User: The target is signal peptidase I from the DPANN group.

Target sequence: MNKIISGNINNDIKNNPKKNGWFMGHFMNDNSPFKNSDFEIKWGNHKKGIIKPILGLNKTAKTMSILISGKVLIKFTEEKEVILSKQGDYVFWGAGIYHGSEALTDAVTLTIRWPSIPNDQELFKK

Starting nanobody: QVQLQESGGGLVQTGGSLRLSCKASGRTSDIVANAWSRQAPGKQREFVASISASGGYTYYSGSVKGRFTVSRDNAKETVYLQMNDLKPEDSAVYYCAAFTTKNEDADVSDADYWGRGTQVTVSS

Here is the predicted structure of the unmutated complex.
Amino acid sequence: MNKIISGNINNDIKNNPKKNGWFMGHFMNDNSPFKNSDFEIKWGNHKKGIIKPILGLNKTAKTMSILISGKVLIKFTEEKEVILSKQGDYVFWGAGIYHGSEALTDAVTLTIRWPSIPNDQELFKK
Amino acid sequence: QVQLQESGGGLVQTGGSLRLSCKASGRTSDIVANAWSRQAPGKQREFVASISASGGYTYYSGSVKGRFTVSRDNAKETVYLQMNDLKPEDSAVYYCAAFTTKNEDADVSDADYWGRGTQVTVSS
Repeated sequence: MNKIISGNINNDIKNNPKKNGWFMGHFMNDNSPFKNSDFEIKWGNHKKGIIKPILGLNKTAKTMSILISGKVLIKFTEEKEVILSKQGDYVFWGAGIYHGSEALTDAVTLTIRWPSIPNDQELFKK
Repeated sequence: QVQLQESGGGLVQTGGSLRLSCKASGRTSDIVANAWSRQAPGKQREFVASISASGGYTYYSGSVKGRFTVSRDNAKETVYLQMNDLKPEDSAVYYCAAFTTKNEDADVSDADYWGRGTQVTVSS
């Protein structure tokens, strides 16, 4: 079914808080025009000081994270960090790369991951 | 179920040091990471430091990096926070946390277990 849909992402994610800002991908309801397996997208609203303390990787999917506003630190293993500090700054990483993050200010990010695969994640335990 | 018990808090002068301990008991094999957070009166709880279950990965907030060290002794099921060069702004209740979740989007507020906290007060 071909639809034309407009809206506001913040309203949409507020109505689905359990998805943690993910609004497009394999995990959407079967009747949703945003369900697909080609890619998944997250709108991340981060309060200053929010940290993802457990690193994770995607076994297959590639990721791009794009800064919409604020400042975010993207942390890879101990040797690599990338600071996103201007609107449009981005970082890309391939499959198998452990990553985490910290919001240095209140910040907004857009994250795209492809393909959109169930159970593609592994957490760092070492 | 996991239980966490903090100890080592107290009163210390600016520039001093304290070492906090967090003893874990129960199903500790399910823990994938531990963290320290703190909360000053009238402020939101904030992340301080984290450590993976093996001790192989540590991470620090910018406000404490270089002054605080998180470590663990898995034989004792204990996580430590060594706090050096303490400042009045470090005064807070310090909480130990444990994560057993597999959610990659988990943040410090998503910890499965929390201790009761230990007070640290840094006098000027």

Reply: Nothing here has been assayed; every structure and effect on binding is a prediction.

User: Numbering sequentially, is the binder's Y59P in CDR2 favourable?

Reply: The starting design has no reliable pose, so Y59's contacts are unknown. Yes, the substitution is predicted to be favourable, and it gives the new parent sequence. P59 rests against target I51, and its rigid ring may steady the binder's backbone.

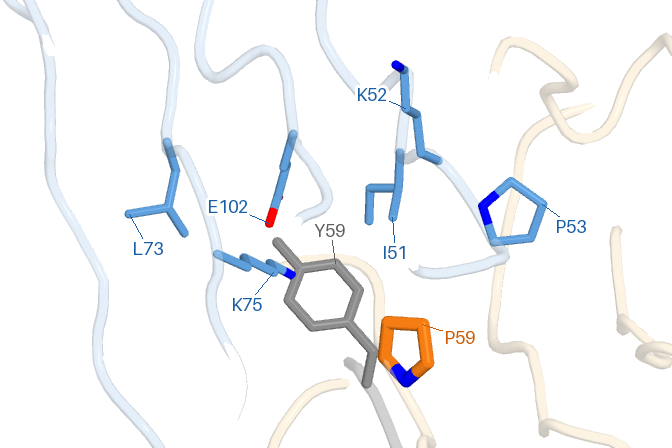
Y59P near target I51, K52 and P53, with the old side chain gray, the new one orange and target residues blue. These views use one predicted model apiece and draw its polar contacts as dashes; the description keeps to bonds found in a majority of the models.

User: Which way does S50K in CDR2 move binding?

Reply: S50 lies against target P53 and hydrogen-bonds to its backbone. Predicted binding moves sharply downward, so S50 stays. No convincing pose remains, probably because a long, charged lysine cannot fit where serine sat.

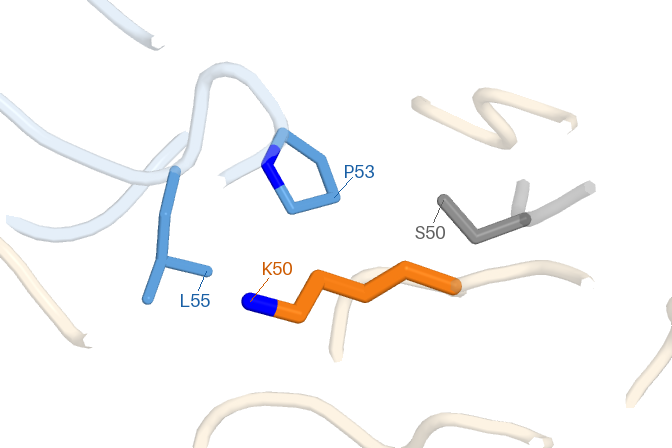
S50K near target P53 and L55.

User: Would Y57F+N103D mature affinity?

Reply: Y57 in CDR2 covers target I54, L55 and F124, while N103 in CDR3 has no lasting contact. No, the pair erodes predicted affinity and is dropped. F57 meets target P53, L55 and F124, and D103 grazes N20 and L123. Either the lost hydroxyl or the added charge could be responsible.

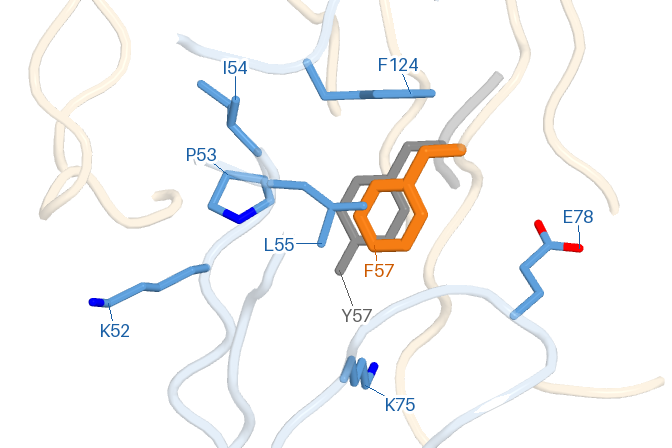
Y57F near target P53, I54, L55 and F124.

User: Does V32L+K102E make a worse binder?

Reply: V32 in CDR1 touches target K125, and K102 in CDR3 sits near that same positive charge. No, it is predicted to bind better, and both substitutions carry forward. L32 still touches K125, while E102 forms a salt bridge with it and contacts target L123. Turning repulsion into attraction plausibly helps.

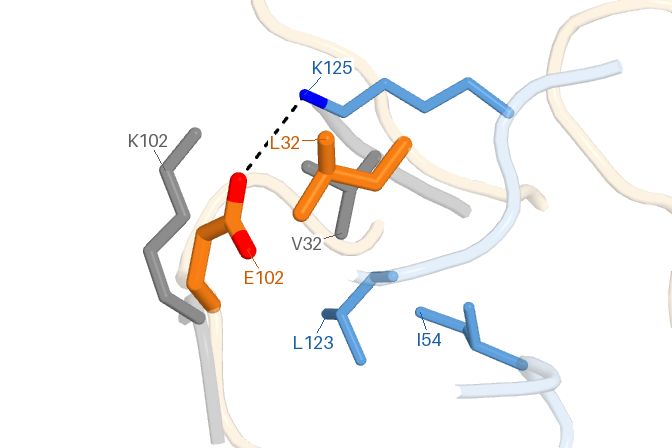
V32L+K102E near target L123 and K125.

User: With Y57W alone, would binding remain the same?

Reply: Y57 now lies against target P53, L55 and F124. No, predicted binding decreases, so tyrosine stays. W57 reaches target I54, L55, K75 and F124, but binder S52, S54 and G56 lose hydrogen bonds to the backbone of target K125 and K126, though S54 finds another. The larger ring may push CDR2 out of alignment.

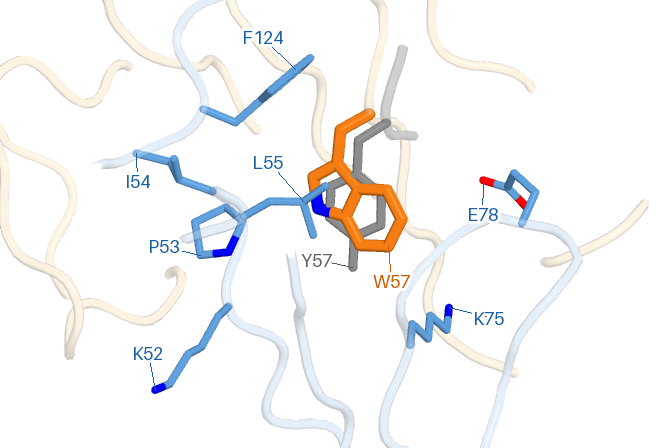
Y57W near target I54, L55, K75 and F124.

User: Is D105L in CDR3 favourable?

Reply: D105 touches target N20, hydrogen-bonds to W22 and forms a salt bridge with K42. No, it is predicted to be strongly unfavourable and is discarded. The model cannot place this variant reliably, likely because leucine offers neither charge nor side-chain hydrogen bonds.

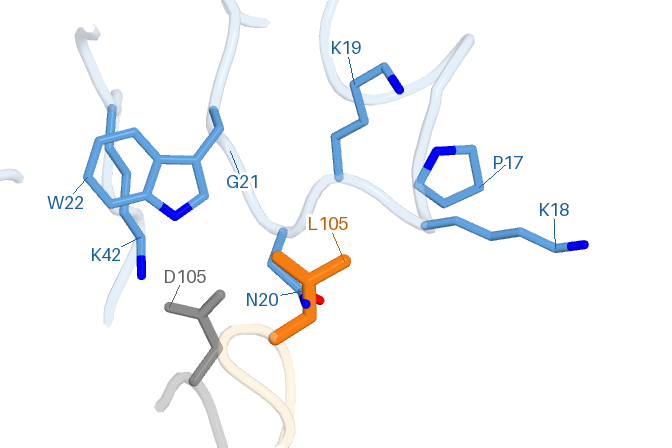
D105L laid onto the earlier pose, near target N20, W22 and K42.

User: In which direction does D105Y take binding?

Reply: It replaces the same aspartate, beside target N20, W22 and K42. Predicted binding goes steeply downward, and D105 is retained. Again there is no dependable pose. Tyrosine can hydrogen-bond, but it is bulky and neutral, suggesting that this site prefers a compact acid.

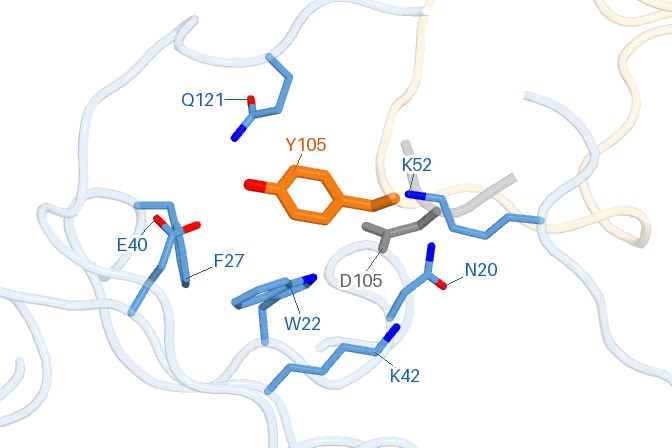
D105Y near target N20, W22 and K42.

User: Would reverting with L32V mature affinity?

Reply: L32 leans on target K125. No, predicted affinity stays about flat, and the parent sequence keeps leucine. V32 touches target L123 and K125, with gains and losses elsewhere. Either hydrophobic residue appears adequate, which points to K102E as the source of the earlier gain.

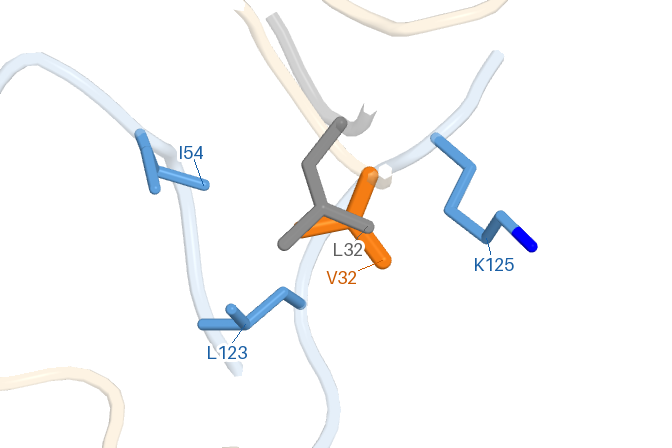
L32V near target L123 and K125.

User: Is the binder worse after S54Q in CDR2?

Reply: S54 hydrogen-bonds to the backbone of target K125 through both its backbone and side chain, and touches K126. No, it is predicted to bind far better and becomes the parent sequence. Q54 keeps the backbone pairing and lies along both lysines. Binder L32, F47 and S52 gain contacts with target L123, P53 and K125 respectively, though E102 and D105 lose some. The longer side chain probably seats CDR2 more snugly.

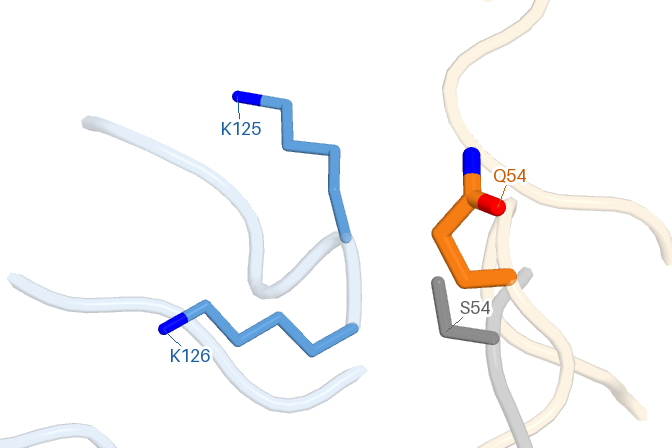
S54Q near target K125 and K126.

User: Would S52I+G55S leave binding the same?

Reply: In CDR2, S52 touches target F124 and K125 and hydrogen-bonds to the K126 backbone, while G55 only brushes K126. No, predicted binding decreases greatly, and neither is kept. No trustworthy pose emerges. Isoleucine removes a hydroxyl and adds bulk, and the loop may need glycine's flexibility, but the effects cannot be separated.

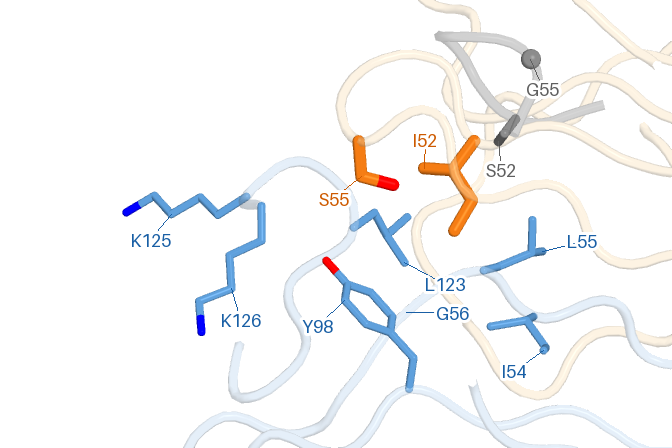
S52I+G55S near target K125 and K126.

User: Is D107E in CDR3 favourable?

Reply: D107 makes only glancing contact with target P53. The substitution is predicted to be neutral, so the parent sequence stands. E107 reaches target N20, but neither acid forms a salt bridge, which may be why the extra length matters little.

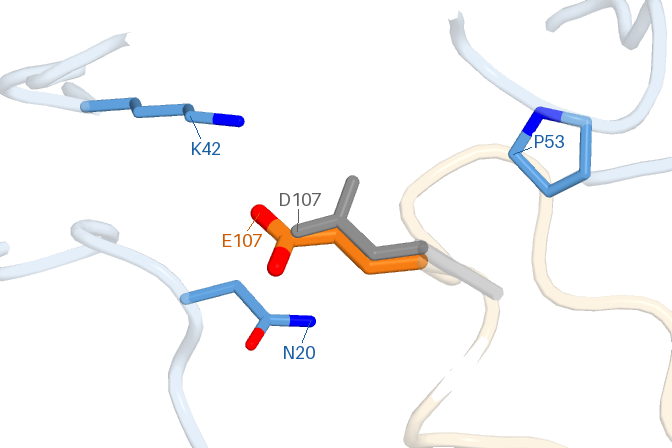
D107E near target N20, K42 and P53.

User: Which way does binding go with P59Q+D105E?

Reply: P59 skims target I51, K52 and P53. D105 now touches target W22, forms a salt bridge with R113 and hydrogen-bonds to Q121. Predicted binding goes downward, and the pair is set aside. Q59 hydrogen-bonds to target K75 and the K52 backbone, while E105 bonds with W22 and K42. However, binder F47 loses its contact with target P53, and S50 its hydrogen bond there. Those losses may outweigh the new bonds, though neither substitution is isolated.

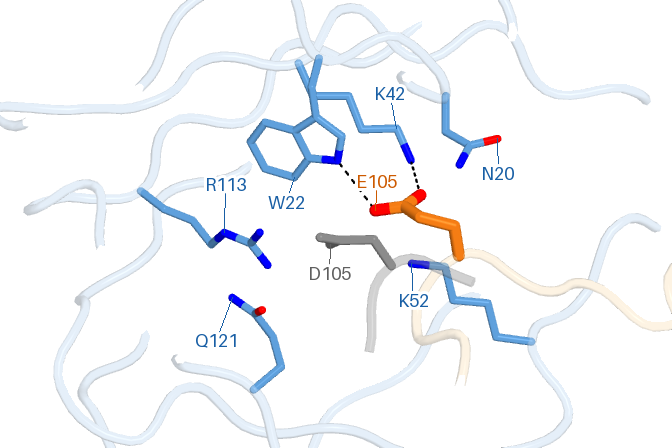
D105E near target W22, K42, R113 and Q121.

User: Would S109D in CDR3 mature affinity?

Reply: S109 has no persistent target contact. No, predicted affinity erodes, so serine stays. D109 has none either, and direct contacts do not explain the result. The effect may be indirect, as binder E104 loses a salt bridge with target K52.

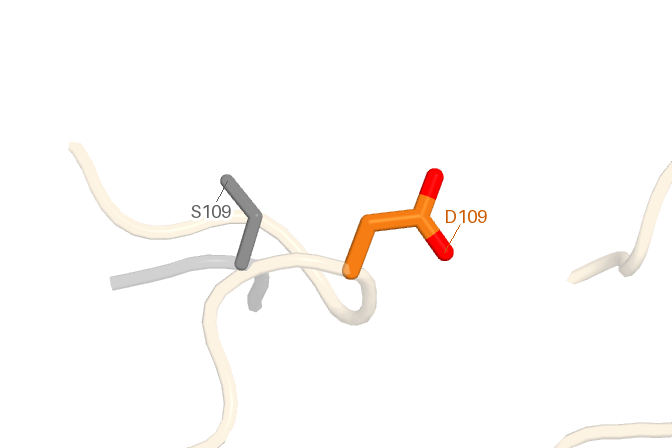
S109D, with no target residue close enough to draw.

User: Does Q54S+P59Y make a worse binder?

Reply: Q54 lies along target K125 and K126, and P59 lightly meets I51, K52 and P53. Yes, it is predicted to bind far worse, so the parent sequence is unchanged. S54 retains contact with K126, and Y59 touches target I51 and K75 and hydrogen-bonds to the target's E102. Binder L32, F47 and S52 lose the contacts that arrived with Q54. Both substitutions undo earlier gains, so both may contribute.

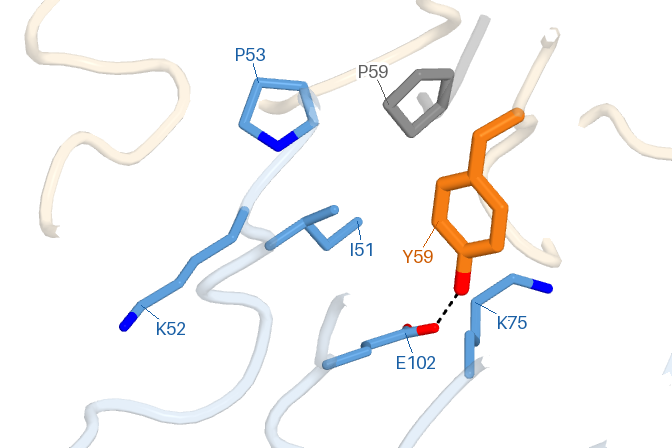
P59Y near target I51, K75 and E102.

User: Would binding remain the same with E104G+D107Y?

Reply: E104 in CDR3 forms salt bridges with target K52 and R113 and also contacts G56, H99 and Q121. D107 just grazes target P53. No, predicted binding increases, and both substitutions are adopted. G104 keeps only a backbone hydrogen bond to Q121, while Y107 spreads over target I50, I51 and K52. The ring's broad contact may outweigh the lost salt bridges, or glycine may relax the loop; neither is examined alone.

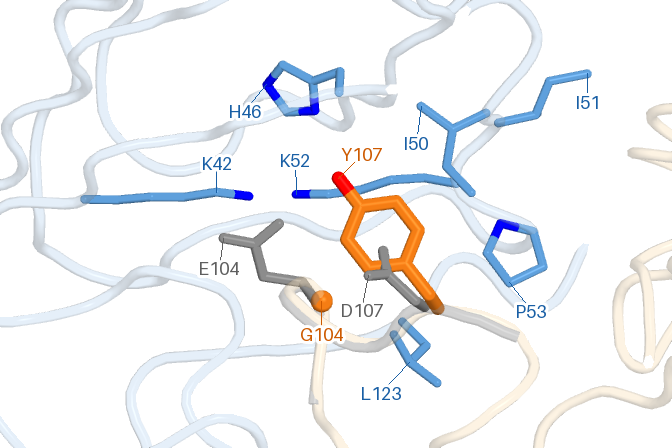
E104G+D107Y near target I50, I51 and K52.

User: Is Y107G+D110E favourable?

Reply: Y107 covers target I50, I51 and K52, and D110 in CDR3 hydrogen-bonds to target N20. No, the pair is predicted to be strongly unfavourable and is rejected. G107 scarcely reaches target W22, and E110 only brushes N20. The pose shifts, and binder D105 loses its salt bridge with target R113. Losing either the ring or the hydrogen bond could unsettle CDR3.

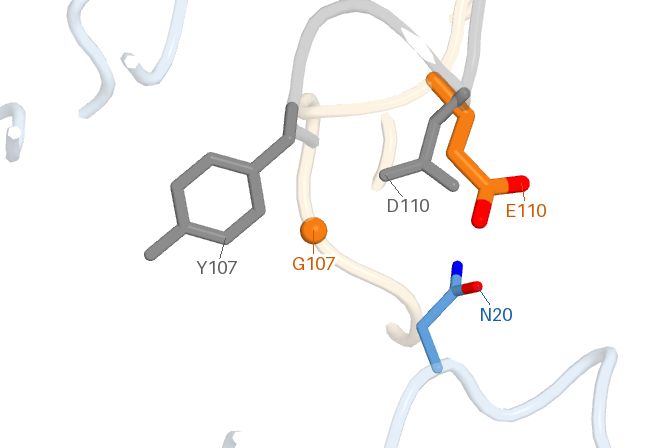
Y107G+D110E near target N20, with the old binder laid onto the new pose.

User: Which design is best overall, and what does this target want?

Reply: The best carries V32L+S54Q+Y59P+K102E+E104G+D107Y. It has a confidently modelled interface and is predicted to bind far better than the start.

Final sequence: QVQLQESGGGLVQTGGSLRLSCKASGRTSDILANAWSRQAPGKQREFVASISAQGGYTPYSGSVKGRFTVSRDNAKETVYLQMNDLKPEDSAVYYCAAFTTENGDAYVSDADYWGRGTQVTVSS

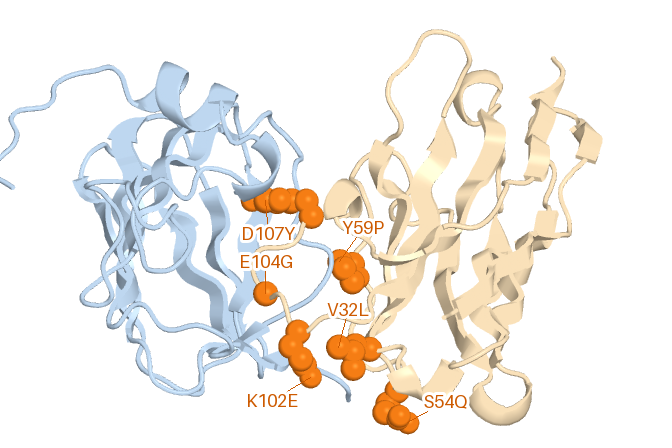
The final complex, with the target pale blue, the binder pale orange and side chains that differ from the start as orange spheres.

The predictions favor a CDR2 whose backbone pairs with target K125 and K126, with glutamine at binder position 54 and small residues retained at 50, 52 and 55. Along the target's I50 to L55 stretch, they favor ring-bearing side chains: binder F47, Y57, P59, F99 and probably Y107. Binder position 32 takes leucine or valine.

In CDR3, they favor acids at particular sites: E102 facing target K125, and D105 between target W22, R113 and Q121. Binder D110, bonded to target N20, also looks worth keeping, whereas the acid at 104 is dispensable alongside Y107.

They argue against lysine at binder positions 50 and 102, tryptophan at 57, leucine or tyrosine at 105, and aspartate at 109. New contacts appear to help little when they disturb the backbone hydrogen bonds to target P53, K125 and K126.